# Designing a minibinder against a GNAT family acetyltransferase

The target is an acetyltransferase (GNAT) family protein from Euryarchaeota.

Target sequence: MIINRDKLVFRKATSKDIPELIKFKILLLDELNEYTNKDNLEKLKIELEKFFTEYLETENFVSWVVEYEGELIATSGLILWRVPPRYDCVHGKYGYISNMYTVPKARRNGISTELIKKLIEDAKKMNLDILNLHATKDGIKMYRRFGFKDPKDPEIELNLGNY

Starting binder sequence: MTLEDARELYEFSIRMYARAARLRKKYKAEGNESGLARAEFTYEFWKEEVKDLYENYKEAEREEARKQ

This is the structural model for those sequences.
Amino acid sequence: MIINRDKLVFRKATSKDIPELIKFKILLLDELNEYTNKDNLEKLKIELEKFFTEYLETENFVSWVVEYEGELIATSGLILWRVPPRYDCVHGKYGYISNMYTVPKARRNGISTELIKKLIEDAKKMNLDILNLHATKDGIKMYRRFGFKDPKDPEIELNLGNY
Amino acid sequence: MTLEDARELYEFSIRMYARAARLRKKYKAEGNESGLARAEFTYEFWKEEVKDLYENYKEAEREEARKQ
Repeated sequence: MIINRDKLVFRKATSKDIPELIKFKILLLDELNEYTNKDNLEKLKIELEKFFTEYLETENFVSWVVEYEGELIATSGLILWRVPPRYDCVHGKYGYISNMYTVPKARRNGISTELIKKLIEDAKKMNLDILNLHATKDGIKMYRRFGFKDPKDPEIELNLGNY
Repeated sequence: MTLEDARELYEFSIRMYARAARLRKKYKAEGNESGLARAEFTYEFWKEEVKDLYENYKEAEREEARKQ
């Protein structure tokens, strides 16, 4: 299937899109994660539905989606969060880019690049100070072209789950 | 879409389909219902995606053959 770019419809997600947002998140995680015998798809679906229901119709989560011939083919997400302000983050407003997924048959058509542009424009309108994300090997070159840089200080994590 | 792009995406889909098939077989043999449900969901997705990407790859081959 050859993508006709004139048929791409970029729009914001609504509550009606939640089933497809869950589907695409699961597919994204499948590409990123190894399976284990402790996998729990049903629990993940429940928690994803709770997240999207709570956040999608608020100012705390922005999602652009792409339709092609009546089907969703790509999703994106921008999660807003607050920290105490500081000199280089005077509003204390961060945006985390997440849920970037394009179905494989639609890849290599510039769709992800256009989605990032829309998220950056929304971030500017919302006076966010910083956008951050965790890039895959396949995505990092695109993000660097937009000006994303490695953080000054390393990010470190403590896993509090699975006790 | 270039012939190289189409080939790479098709080959990627083959690897993902094979991985899903292995996990489906594994979880079925183990009686792991939750893992099987996840593996069956992705197996059905990649089964169809491989078909679409094969068509894209063959179309790219035809386009390349027309260029002289």

All structures and binding outcomes here are computational predictions, not experimental measurements.

## Round 1: leucine 9 to proline

The first substitution changes leucine 9 to proline in the binder's first helix, where Leu9 rests against target Arg107 and Arg108.

By the score, the variant is far inferior to the starting design, which remains the current lead. The model cannot place it reliably on the target. Proline lacks a backbone amide hydrogen and probably disrupts the helix.

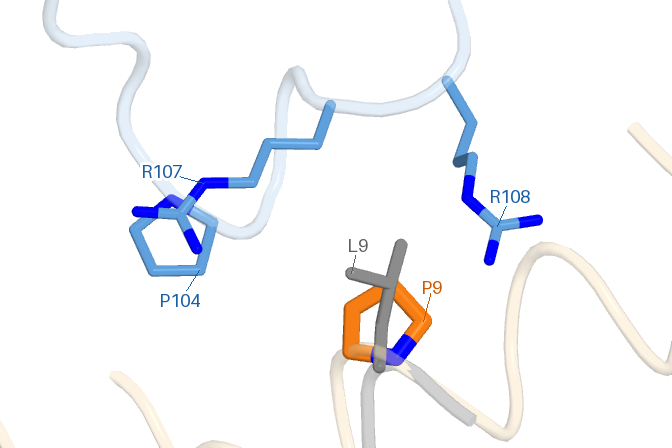
Leucine 9 to proline near target Pro104, Arg107 and Arg108, with the old side chain gray, the new one orange and target residues blue. Only one of the repeated predictions is pictured each time, with dashes for its possible hydrogen bonds; only those that persist from model to model count as bonds in the text.

## Round 2: alanine 39 to leucine

In the binder's second helix, Ala39 only grazes target Tyr35. Changing alanine 39 to leucine gives a design that is inferior by the score, so alanine stays.

Leu39 also just brushes Tyr35. Binder Phe45 and Trp46 gain contacts, but target Asp39 loses its backbone hydrogen bond with binder Ser34 and its salt bridge with binder Arg38. The extra bulk may disturb its neighbors without adding useful packing of its own.

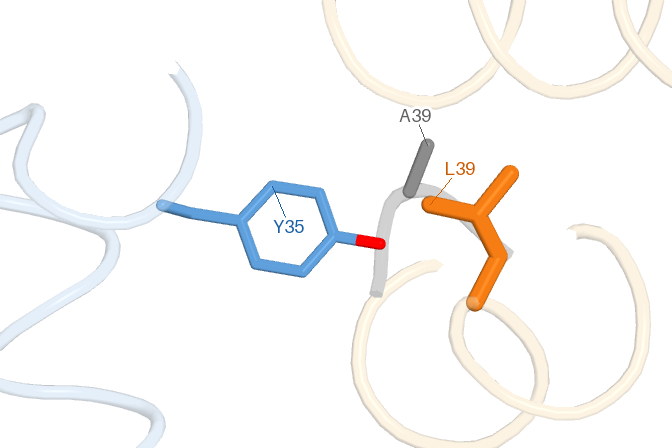
Alanine 39 to leucine beside target Tyr35.

## Round 3: leucine 9 to valine

This round changes leucine 9 to valine, shortening the side chain that meets target Arg107 and Arg108. The result is inferior to the current lead and is set aside.

Val9 touches target Pro104 and Arg108 but no longer Arg107, and binder Ser34, Arg38 and Asp52 lose contacts. Valine's shorter reach and weaker preference for helices could both contribute.

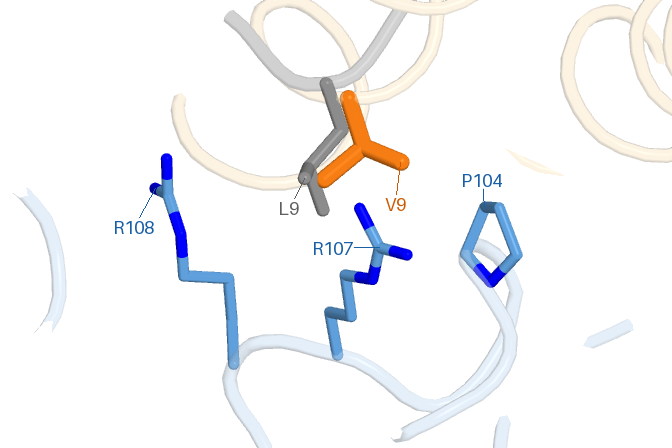
Leucine 9 to valine, with target Pro104, Arg107 and Arg108.

## Round 4: phenylalanine 45 to leucine

Binder Phe45, in the second helix, lies against target Leu27 and Pro104. Changing phenylalanine 45 to leucine proves far inferior by the score, and the current lead stands.

No dependable arrangement of the complex emerges, so new contacts cannot be assigned. Since leucine is also hydrophobic, this patch seems to need the size or flat shape of the ring.

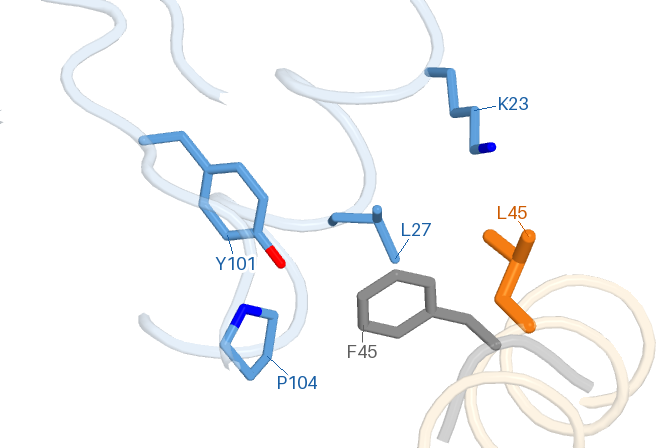
Phenylalanine 45 to leucine among target Lys23, Leu27, Tyr101 and Pro104.

## Round 5: glutamate 8 to serine

Changing glutamate 8 to serine replaces a first-helix residue that forms a salt bridge with target Arg108. The score is essentially unchanged, and the substitution is not adopted.

Ser8 scarcely reaches Arg108. The bridge appears dispensable, perhaps because binder Asp5 also pairs with that arginine.

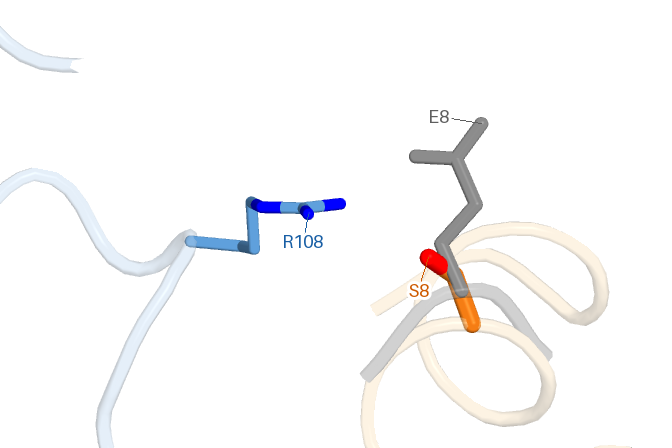
Glutamate 8 to serine beside target Arg108.

## Round 6: leucine 53 to methionine

Next comes leucine 53 to methionine, at a second-helix position that contacts target Pro104 and Lys105. The variant is far inferior by the score, so leucine is retained.

Met53 touches the same residues, yet binder Glu49 and Asp52 stop packing against Lys105, and Glu49 loses its hydrogen bond to that residue's backbone. The longer, more flexible methionine may unsettle this network.

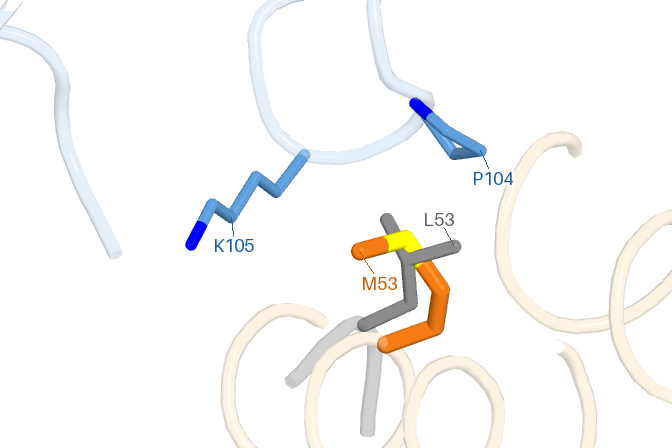
Leucine 53 to methionine, with target Pro104 and Lys105.

## Round 7: alanine 37 to glutamate, arginine 38 to tyrosine, asparagine 56 to isoleucine

Three second-helix substitutions arrive together: alanine 37 to glutamate, arginine 38 to tyrosine and asparagine 56 to isoleucine. Ala37 grazes target Leu41. Arg38 lies against target Tyr35, Asp39 and Leu41, forming a salt bridge with Asp39. Asn56 touches target Met1 and hydrogen bonds to its backbone.

The combination is superior by the score and becomes the current lead.

Glu37 contacts target Leu41 and forms a salt bridge with target Lys45, although it also meets the like-charged Glu42. Tyr38 sits against target Asp30, Tyr35 and Leu41 and hydrogen bonds to Asp30, as binder Trp46 now does too. Ile56 contacts target Met1 and Lys105. These gains plausibly outweigh the lost bonds to target Asp39, but no single substitution can be credited.

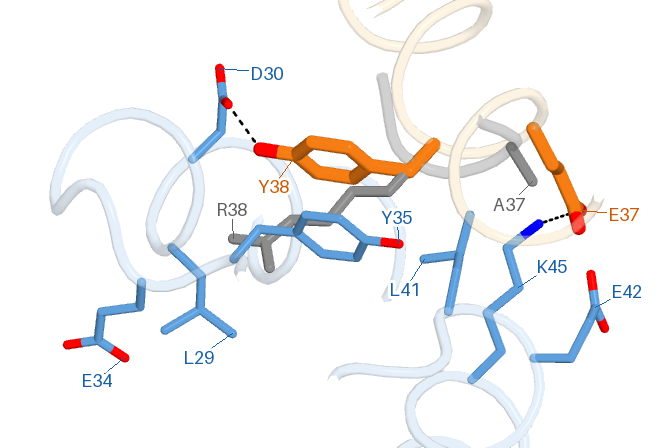
Arginine 38 to tyrosine and alanine 37 to glutamate, with target residues including Asp30, Tyr35, Leu41, Glu42 and Lys45.

## Round 8: aspartate 5 to glycine, leucine 9 to asparagine, phenylalanine 45 to lysine

This round combines aspartate 5 to glycine, leucine 9 to asparagine and phenylalanine 45 to lysine. In the current lead, Asp5 forms a salt bridge with target Arg108, Leu9 touches Arg107, and Phe45 covers Leu27, Val103 and Pro104.

By the score the design is far inferior, and none of its substitutions is kept.

Gly5 hardly meets Arg108, and the new lysine retains only Leu27. Asn9 hydrogen bonds to Arg108 and the Arg107 backbone, which does not rescue the design. Placing a charge on a hydrophobic patch is a likely cost, though the three effects cannot be separated.

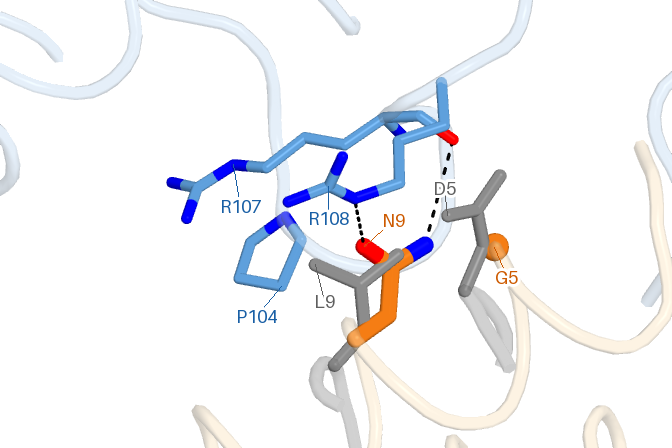
Leucine 9 to asparagine and aspartate 5 to glycine near target Pro104, Arg107 and Arg108.

## Round 9: leucine 9 to glutamate, serine 34 to tyrosine, phenylalanine 45 to glutamine

Here the substitutions are leucine 9 to glutamate, serine 34 to tyrosine and phenylalanine 45 to glutamine. Ser34, early in the second helix, hydrogen bonds to the backbone of target Leu41. Leu9 meets target Arg107, and Phe45 the patch around Leu27 and Pro104.

The current lead is retained, as this variant is far inferior by the score.

The binder shifts on the target. Tyr34 lies against target Ile26, Leu41 and Lys45, but Glu9 and Gln45 make only glancing contact, and binder Asp5 and Glu8 lose their bridges to Arg108. The loss of hydrophobic anchors would fit earlier rounds, although the tyrosine may also contribute.

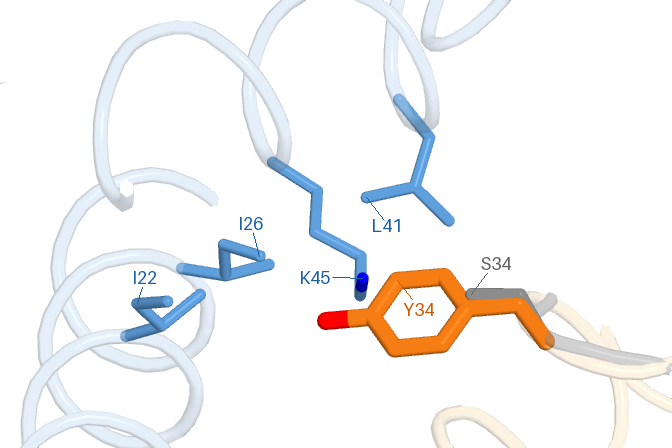
Serine 34 to tyrosine near target Ile22, Ile26, Leu41 and Lys45, with the old binder laid onto the new pose.

## Round 10: phenylalanine 12 to tyrosine

Phe12, in the binder's first helix, rests on target Glu31. Changing phenylalanine 12 to tyrosine yields a design superior by the score, which takes over as the current lead.

Tyr12 keeps the packing and adds a hydrogen bond to Glu31. The likely benefit is that its hydroxyl gives the carboxylate a partner without sacrificing the ring.

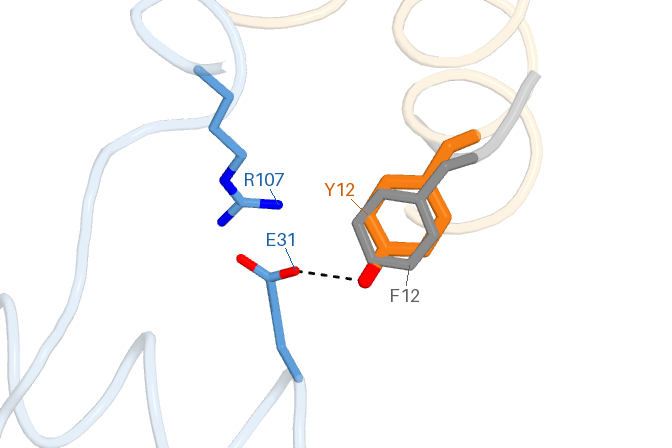
Phenylalanine 12 to tyrosine, with target Glu31 and Arg107.

## Round 11: lysine 26 to arginine

The substitution is lysine 26 to arginine, late in the first helix, where Lys26 brushes target Asn37. The two designs are comparable by the score, and lysine stays.

Arg26 is just as marginal a contact, so exchanging these positive side chains seems to matter little.

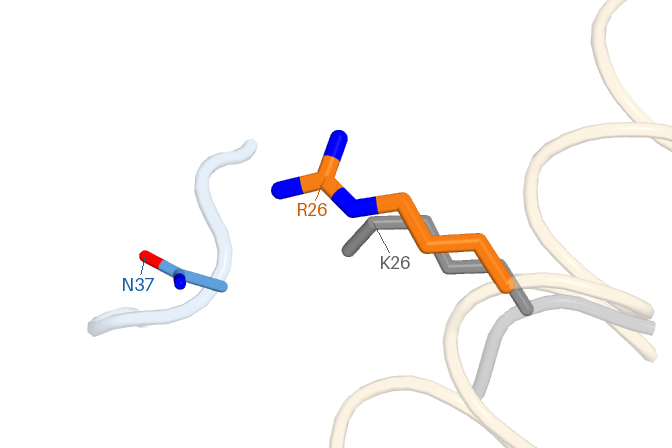
Lysine 26 to arginine beside target Asn37.

## Round 12: arginine 19 to isoleucine

Binder Arg19, in the first helix, forms a salt bridge with target Asp30 and a hydrogen bond with Asn33. Changing arginine 19 to isoleucine is far inferior by the score and is not carried forward.

Ile19 touches target Tyr35 but can make neither polar interaction, and binder Tyr27 and Gly35 lose their own contacts with that tyrosine. The site apparently favors a long, positive hydrogen bond donor.

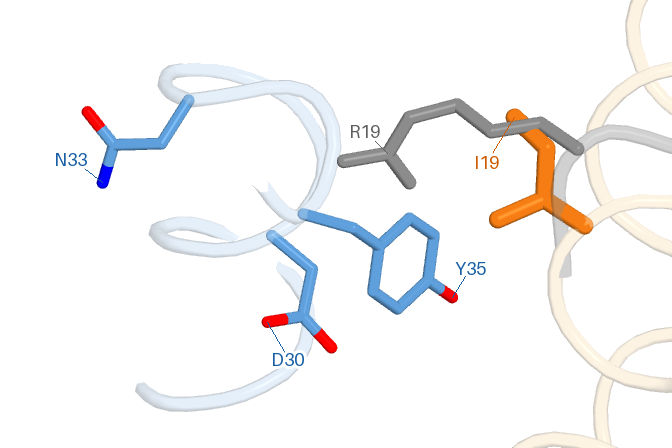
Arginine 19 to isoleucine, with target Asp30, Asn33 and Tyr35.

## Round 13: glycine 35 to tyrosine

This round changes glycine 35 to tyrosine in the second helix, where the glycine backbone hydrogen bonds to target Tyr35. The score places the variant as inferior, so glycine remains.

The new binder tyrosine touches target Lys38, Asp39 and Leu41 and hydrogen bonds to the backbones of Lys38 and Asp39. However, binder Glu37, Tyr38 and Phe41 lose packing against target Leu41, Asp30 and Ile26, respectively. Making room for the ring probably displaces more useful contacts.

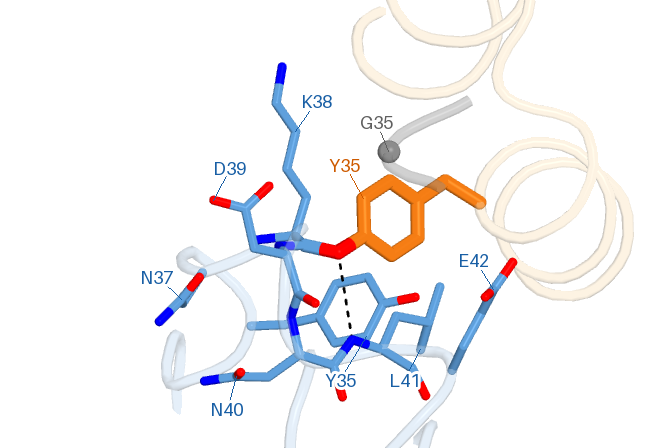
Glycine 35 to tyrosine near target Tyr35 and the stretch from Asn37 to Glu42.

## Round 14: tyrosine 54 to lysine

Tyr54, in the binder's second helix, has no lasting contact with the target. Changing tyrosine 54 to lysine leaves the score about level, and the current lead is unchanged.

Lys54 also stays clear of the target, which likely explains the indifference.

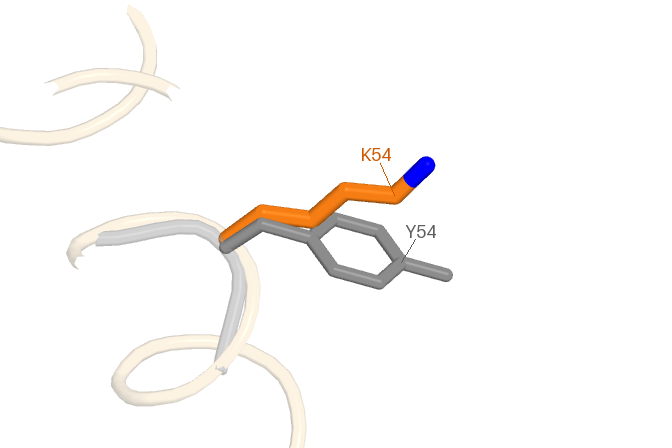
Tyrosine 54 to lysine, with no target residue near enough to draw.

## Round 15: glutamate 59 to alanine

Changing glutamate 59 to alanine trims a second-helix side chain that leans on target Ile2. The result is on a par with the current lead and is not adopted.

Ala59 only skims Ile2, suggesting that this peripheral contact contributes little.

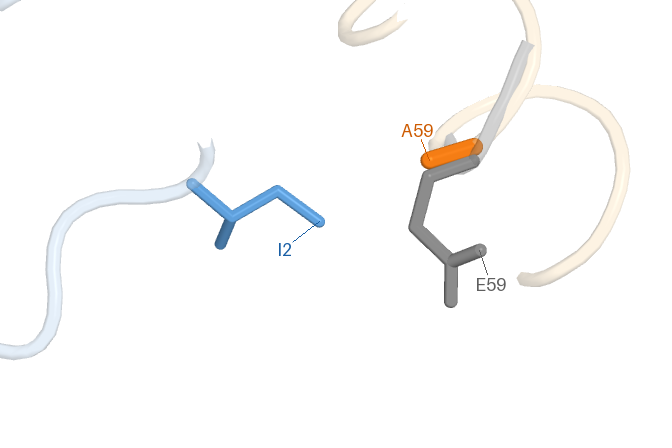
Glutamate 59 to alanine beside target Ile2.

## Round 16: phenylalanine 45 to glycine

The substitution phenylalanine 45 to glycine removes the ring that sits on target Leu27 and Pro104. Far inferior by the score, the variant is discarded.

Gly45 makes no stable contact, and binder Glu37, Phe41 and Glu49 lose interactions with target Lys45, Lys23 and Lys105, respectively. As with the other replacements here, the patch is probably left poorly filled, and glycine may also loosen the helix.

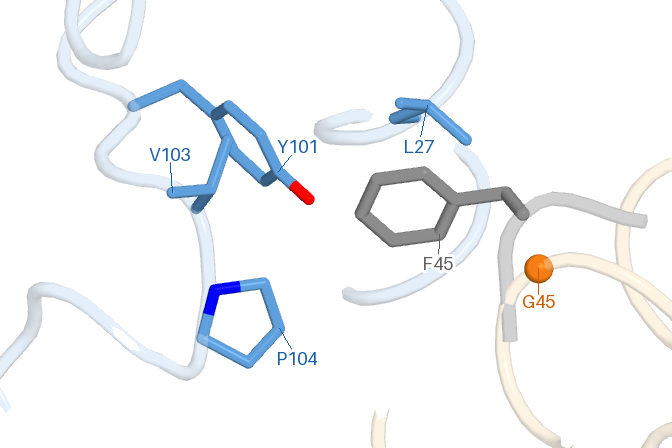
Phenylalanine 45 to glycine among target Leu27, Tyr101, Val103 and Pro104.

## The final design

The best design overall is the one from round 10. It carries phenylalanine 12 to tyrosine, alanine 37 to glutamate, arginine 38 to tyrosine and asparagine 56 to isoleucine. It is far superior to the start by the score, and its interface is predicted with confidence.

Final binder sequence: MTLEDARELYEYSIRMYARAARLRKKYKAEGNESGLEYAEFTYEFWKEEVKDLYEIYKEAEREEARKQ

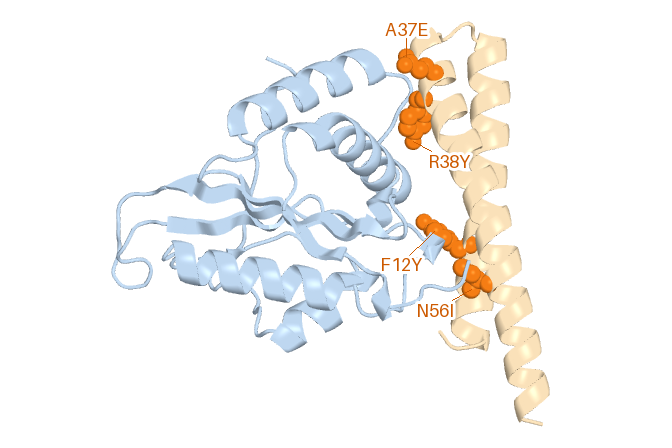
The whole final complex, with the target pale blue, the binder pale orange and side chains that differ from the start as orange spheres.

## What this target wants from a binder

The predictions favor a hydrophobic center, with a large aromatic ring at binder position 45 against target Leu27 and Pro104. They also favor leucine at 53 against Pro104 and Lys105, and leucine at 9 against Arg107. Even the hydrophobic replacements tried are inferior by the score at all three positions. Binder Phe41, Trp46 and Glu49 add contacts around this center, though none is tested by substitution.

The target's acidic Asp30 and Glu31 appear best served by hydrogen bond donors, notably arginine at binder position 19 and tyrosine at 12. Binder Glu37, Tyr38 and Ile56 are favored as a group, supplying a salt bridge, a hydrogen bond to Asp30 and further packing. Positions 8, 26, 54 and 59 each tolerate the one substitution tried.

The predictions argue against proline at binder position 9, smaller or polar residues at 45, loss of the polar contacts at 19, and bulky residues at 35 or 39. A new contact is unlikely to improve predicted binding if it dislodges those already in place.